Client: My target is FMN reductase (NADPH) from Pseudomonas putida: MLVVSIGGSPSLRSRSGVLLERSRQWLQDRGVEVVTFQVRDFPAEDLLHARFDSPHVQHFQQLVAQADGLIVSTPVYKASFSGALKTLLDLLPERALAHKIVLPIATGGSIAHMLAVDYALKPVLSALKAQETLQGIFADDSQVAYAEGTKPAQLVQALEERLHDSLETFHVALARRPRPVAPGVLNERLISARWSI

My starting nanobody is: DVQLVESGGGLVQPGGSLRLSCVASGFTLKYHAVGWVRQAPGKGLEWVSYIFNEDLIGYADSVEGRFAISRDNAKNTLYLQMNRLKPEDTAVYYCAKEYGAFPGGGEPGIEIAGQGTQVTVSS

Backbone model:
């Protein structure tokens, strides 16, 4: 079972990234293979100029095509999901999310931003024909603490419980979804950032 | 769970060749960017090579033209062909996996799960 997770933050360190990493670990512990694409790791020219045939974009398209589900995580910028995330989603082919379960995650500075998922992101996922887009998770900045020294990143208990319940729902949905005939499942992941020490 | 088993190291004279192998289990090799890192005696980890698909392969400047990375997806196995070996190539070589889809993705980082394989180049 393959899940593609997408980090929509242009920043190396983000609260939406904390939730995405927790979700990856939770799924991996249950035998789900997860591959993460961060928008910031694509060549900017590939995204800005819509280079559908670049090796980075082709790899993304190929893994999305093979995935059983997606997690899409984004900061709320200007009452919406990030513009960088949109440039990546625009490179997916028509119907790219057909037969797939999608879990949206958003983080922002206030509860007034909860609608960003419903009014901006979910319509884009629907246009890509997502089989099922789950309710998703919104977290405000106060609910997520970054790692400091030896202390790992932490979520307030209410958020921990919501994330766990959403991931359980997502995992169940992945297991029960009707499968189309044909594309076989493929399998795999990497970094250089600290190839050096 | 995730395991990387390196083999193929040994003692070789300068100018010689070795082929390293890394058998992966618990994950699908071709979905991830994977590669080789090395640690020379008394030094930190240095990346050597990575592959994420046939169109995205990288080498450290010190080994480009001499080393060739490849993979066999059916065997979930990564290879490093090392030619024209030099004394400065002496190190423990580790197979490494990234959590991100691309090299240089920062978080979550790299994973070295094996004990490595010793390569010694000496006359």

Where does it sit?

Consultant: On a target strand, E33 to Q38, and neighboring helices and loops. Binder A101 pairs backbones with target T36, binder T28 and H32 hydrogen-bond to target E33, and binder F102 nestles among target F37, D41, F42, H56 and H59. Every structure, gain, loss and neutral effect here is a computational estimate, not a measurement.

Numbering is sequential along each chain. Edited residues are always the binder's, and those they touch are the target's.

Client: Y31, in CDR1, rests against L2, E33 and L63, while G100, in CDR3, grazes T36. Is Y31L with G100S an upgrade?

Consultant: No, it's a predicted downgrade. No reliable pose emerges, so contacts can't explain why.

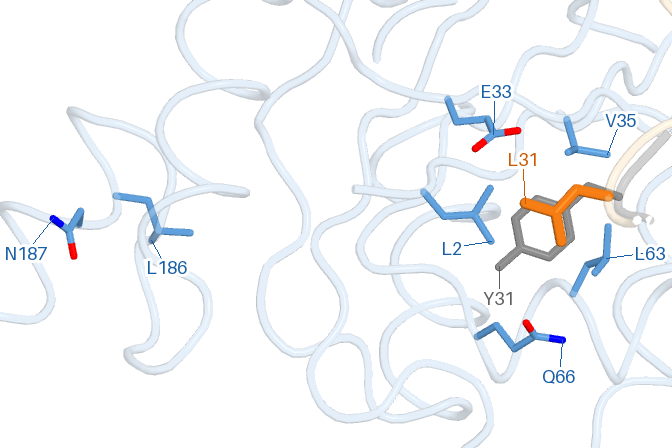
Y31L near target L2, E33 and L63, with the old side chain gray, the new one orange and target residues blue. Here and below, any dashes link polar atoms that lie close in one sampled model; the discussion ignores those that don't recur across predictions.

Client: True or false: Y31L alone, replacing that same ring, would boost affinity.

Consultant: False; predicted affinity stays about level. Leucine keeps only L2, but the pose shifts, binder H32 packs against E33, and binder G105 gains a backbone hydrogen bond to R40. These may offset the lost packing.

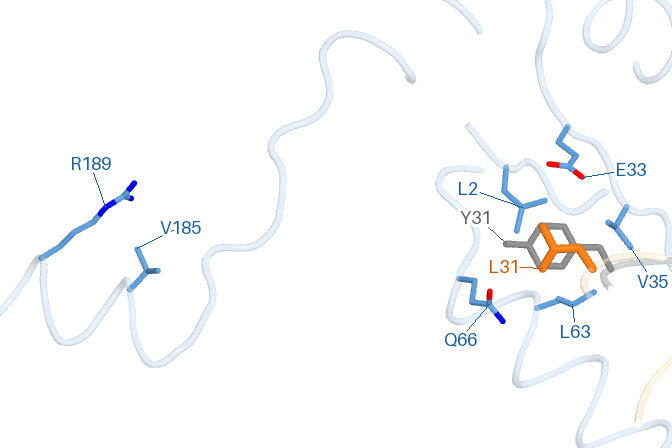
Y31L with target L2, E33, V35 and L63.

Client: Suppose F27E, Y31H, E98V and F102Q go in together. F27 grazes E33, E98 has no steady partner, and Y31 and F102 pack as described. What happens?

Consultant: Binding is predicted to weaken sharply, with no dependable pose. Polar glutamine plausibly suits F102's largely aromatic surroundings poorly, though this design doesn't isolate it.

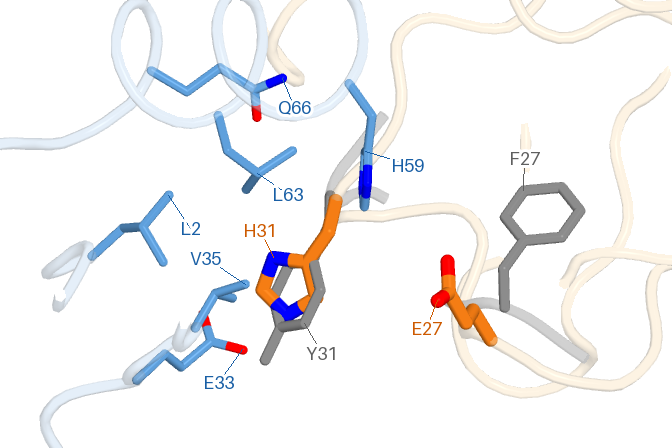
Y31H and F27E near target L2, E33 and L63.

Client: G104, in CDR3, brushes D41. Is G104P an upgrade over the baseline?

Consultant: No, it's a large predicted downgrade, and the placement becomes uncertain. Proline restricts the backbone and removes its amide hydrogen, which may disrupt the loop carrying binder F102.

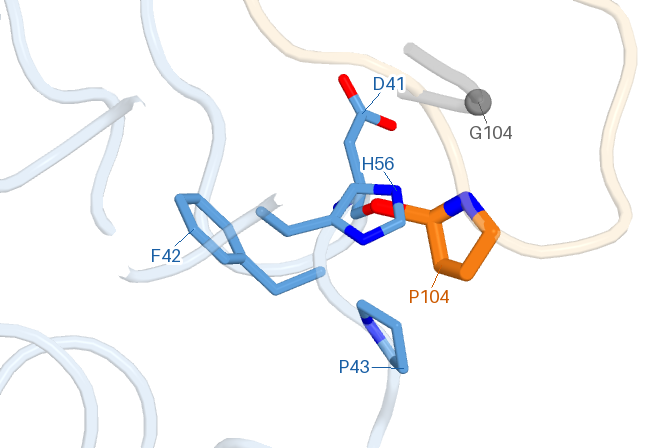
G104P near target D41, F42 and H56.

Client: F52, in CDR2, lies against H59, while E98 lacks a partner. True or false: F52T with E98W would boost affinity.

Consultant: False; computed affinity falls steeply, without a trustworthy pose. Lost aromatic packing or tryptophan's bulk at the base of CDR3 could be responsible.

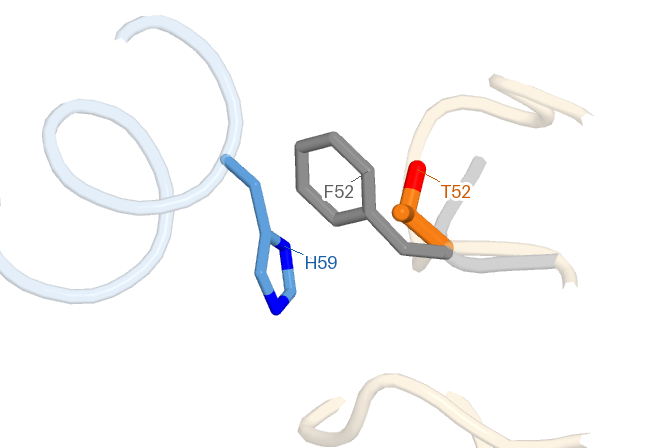
F52T beside target H59.

Client: Suppose L56W enlarges the CDR2 leucine resting on P55 and H56. What happens?

Consultant: Little change is predicted. Tryptophan covers the same pair, so extra bulk seems to add little. The pose shifts, bringing binder Y31 against Q66, and binder E107 against Q38 but near the like-charged E21.

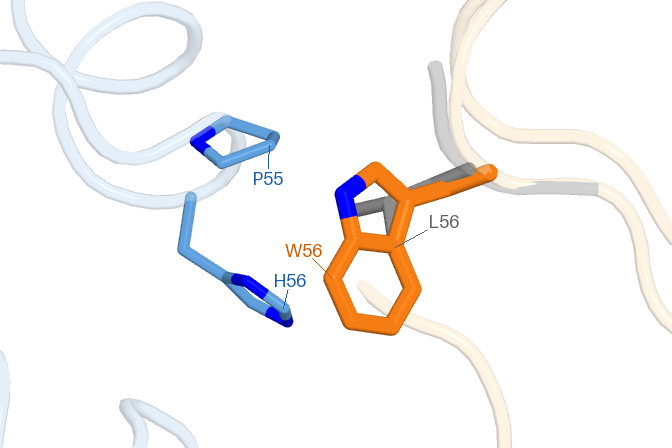
L56W with target P55 and H56.

Client: Is L29Y, Y31E, G105V and G109V an upgrade? L29 and G109 lack steady contacts, Y31 meets L2, E33 and L63, and G105 grazes D41.

Consultant: No, it's a large predicted downgrade, with no clear pose. Glutamate may repel target E33, or the valines may strain the glycine-rich CDR3.

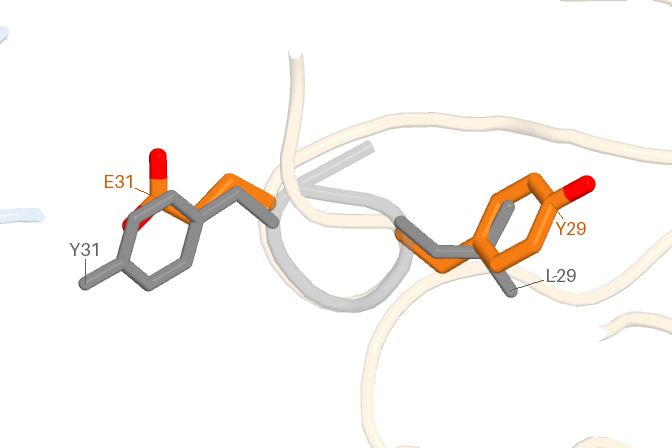
Y31E and L29Y, with no target residue close enough to draw.

Client: True or false: G100S with G105R would boost affinity. These glycines only skim T36 and D41, respectively.

Consultant: True, predicted affinity rises, and this becomes the baseline. In a shifted pose, S100 lightly touches T36, Q38 and D41, while R105 hydrogen-bonds to the backbone of R40 and F42. Arginine's long reach to backbone carbonyls may help, but neither edit is tested alone.

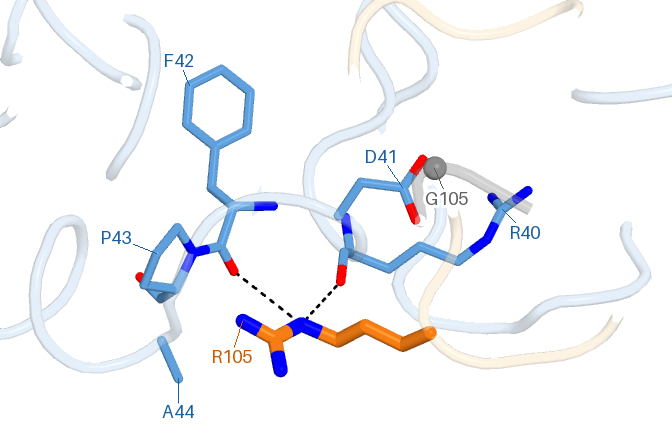
G105R near target R40, D41 and F42.

Client: Suppose F27R and R105M follow. F27 brushes E33, and R105 makes those backbone bonds. What happens?

Consultant: Binding is expected to weaken greatly, and no convincing pose remains. Methionine's side chain can't donate those hydrogen bonds, but losing F27 might also unsettle CDR1.

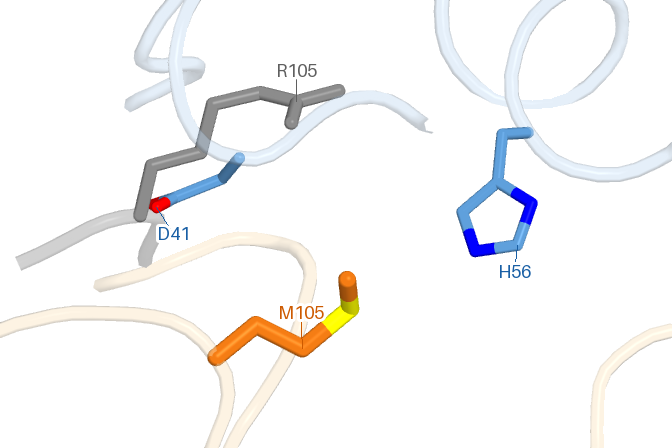
R105M near target D41 and H56.

Client: Back to G104, which skims D41. Is G104R an upgrade?

Consultant: Yes, a slight predicted upgrade, and it joins the baseline. R104 forms a salt bridge with D41 and lies against L12, while binder S100 gains a hydrogen bond to D41. Repulsion from nearby target R40 may limit the benefit.

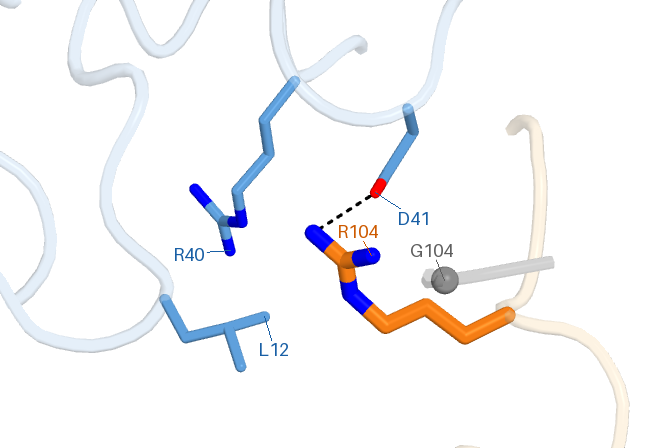
G104R with target L12, R40 and D41.

Client: True or false: K30R, Y31L, F52P and E111D would boost affinity. K30 grazes H59 and Q66, Y31 keeps its three partners, and F52 now just brushes H59. E111, late in CDR3, salt-bridges R24 and hydrogen-bonds to Q28.

Consultant: True, modelled affinity goes up, and all four are carried forward. R30 hydrogen-bonds to Q66, L31 packs against L2, P52 brushes H59, and D111 keeps the R24 bridge. The Q28 bond disappears, as does binder D55's packing against P55, so contacts don't readily explain the gain.

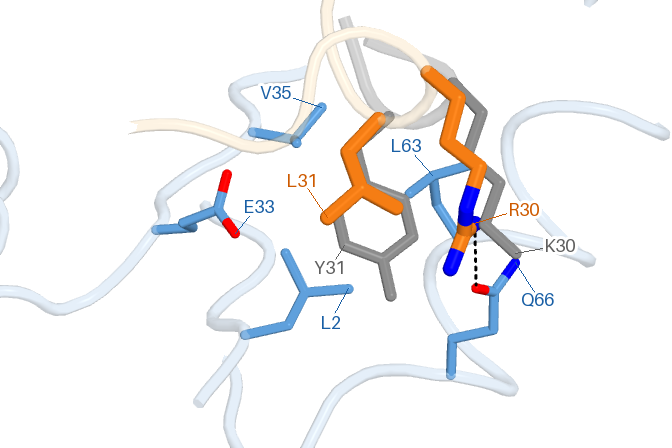
Y31L and K30R near target L2, E33 and Q66.

Client: Suppose R30K, P52Y, R105P and D111E are introduced. R30 bonds to Q66, P52 grazes H59, D111 pairs with R24, and R105 by now has no steady partner. What happens?

Consultant: Binding is predicted to weaken. K30 loses Q66, Y52 only skims H59, and P105 makes no lasting contact. E111 keeps R24 and regains Q28, and packing grows elsewhere, so the cost may lie in loop shape, with one proline removed and another added.

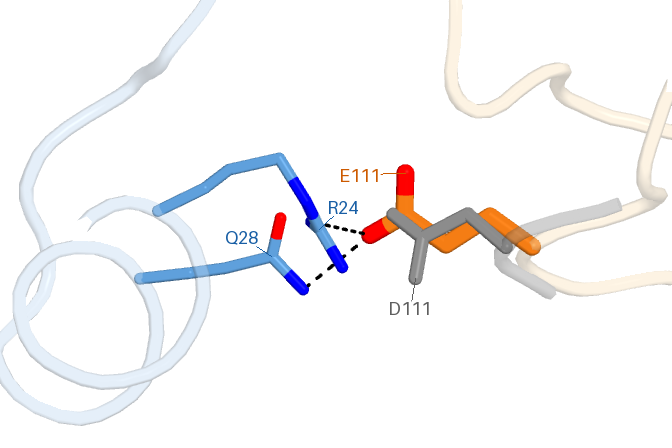
D111E with target R24 and Q28.

Client: Is T28Y, L31K, S100L and R104Y an upgrade? T28 bonds to E33, L31 meets L2, S100 bonds to D41, and R104 engages L12, R40 and D41.

Consultant: No, it's a large predicted downgrade, lacking a reliable pose. Replacing several polar partners of E33 and D41 with bulky or greasy groups probably hurts, though no single edit can be blamed.

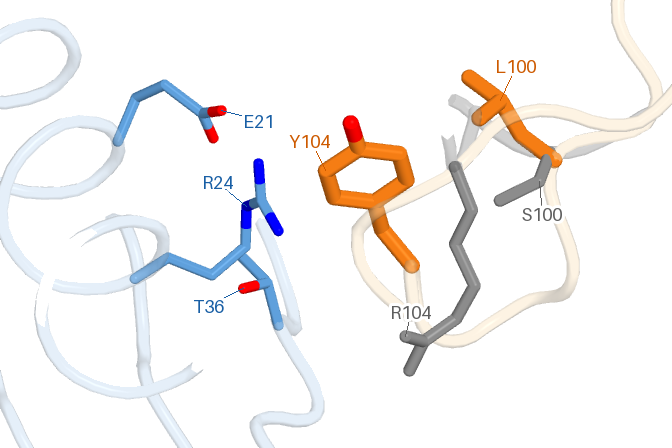
R104Y and S100L with target E21, R24 and T36.

Client: True or false: D55E with G109N would boost affinity. D55, in CDR2, grazes P55, and G109 has no regular contact.

Consultant: False; computed affinity stays level. E55 merely brushes P55 and Q58, and N109 finds no partner. Binder S100 loses its D41 bond while binder R104 escapes the like charge of R40, which may balance out.

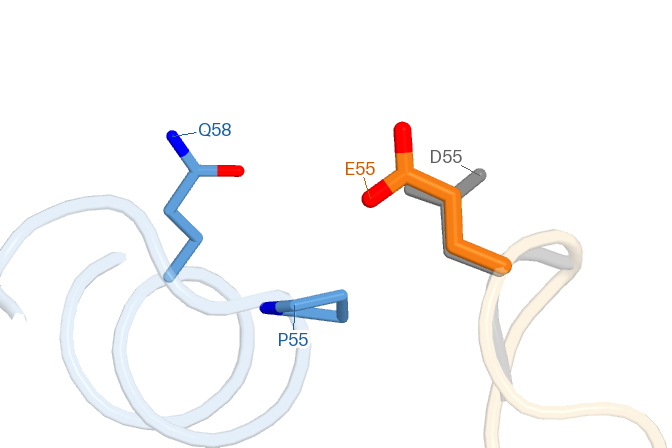
D55E near target P55 and Q58.

Client: Suppose D55E comes instead with P108L, at a CDR3 position without steady contacts. What happens?

Consultant: Probably little change, by prediction. E55 settles against P55 and binder F27 against E33, while L108 stays unengaged. That extra packing appears to be worth little.

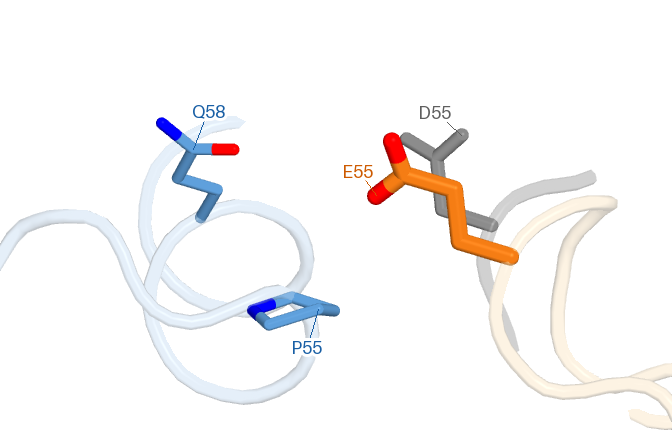
D55E beside target P55 and Q58.

Client: Is L29F, R30K, P52F and D55E an upgrade? L29 has no partner, R30 bonds to Q66, and P52 and D55 skim H59 and P55.

Consultant: No, it's a predicted downgrade. F52 and E55 pack against H59 and P55, while F29 and K30 hold nothing steadily. Despite further gains, including backbone pairing between binder Y99 and T36, binder N53 loses its hydrogen bond and packing with H59. Perhaps the new ring displaces it.

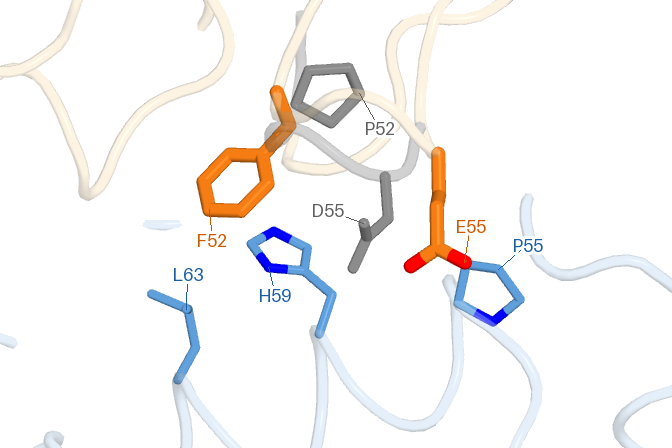
P52F and D55E near target P55, H59 and L63.

Client: True or false: R30H alone, replacing the arginine bonded to Q66, would boost affinity.

Consultant: False; predicted affinity holds about level. H30 has no steady contact, suggesting that the Q66 bond is dispensable and that its loss alone doesn't explain the setbacks involving R30K.

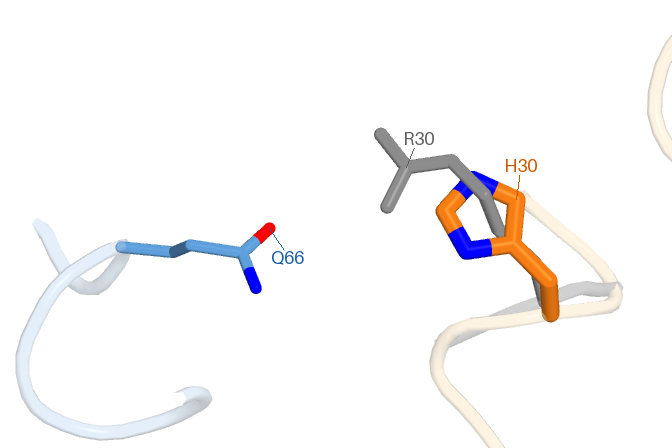
R30H near target Q66.

Client: Which design comes out best?

Consultant: The baseline carrying K30R, Y31L, F52P, G100S, G104R, G105R and E111D. It is predicted to bind far better than the start, with moderate confidence in its interface.

Its sequence is: DVQLVESGGGLVQPGGSLRLSCVASGFTLRLHAVGWVRQAPGKGLEWVSYIPNEDLIGYADSVEGRFAISRDNAKNTLYLQMNRLKPEDTAVYYCAKEYSAFPRRGEPGIDIAGQGTQVTVSS

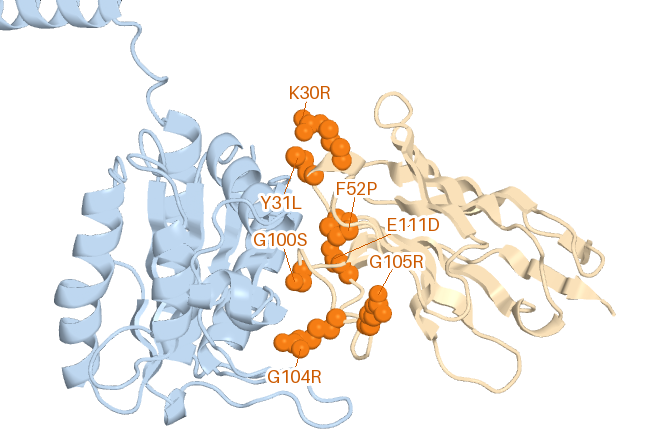
The final complex, with the target pale blue, the binder pale orange and side chains that differ from the start as orange spheres.

Client: What does this target want from a binder?

Consultant: The predictions favor keeping an aromatic F102 against target F37, F42, H56 and H59, A101's backbone paired with T36, and hydrogen-bond donors T28 and H32 at E33, though none is edited alone. Around that core, they favor arginine at binder 104 and a small polar side chain at 100, both facing target D41. S100 arrives with R105, whose own contacts later fade.

At the edges, the favored design sets an acid at binder 111 and the ring of Y99 against target R24, binder N53 against H59, and hydrophobic side chains at 31 and 56 against L2 and P55, where leucine suffices.

The predictions argue against proline at 104. More tentatively, since those edits come in groups, they discourage charge at 27 or 31, a polar replacement for F102, and stripping the partners of target E33 and D41. Extra packing alone doesn't reliably improve predicted binding.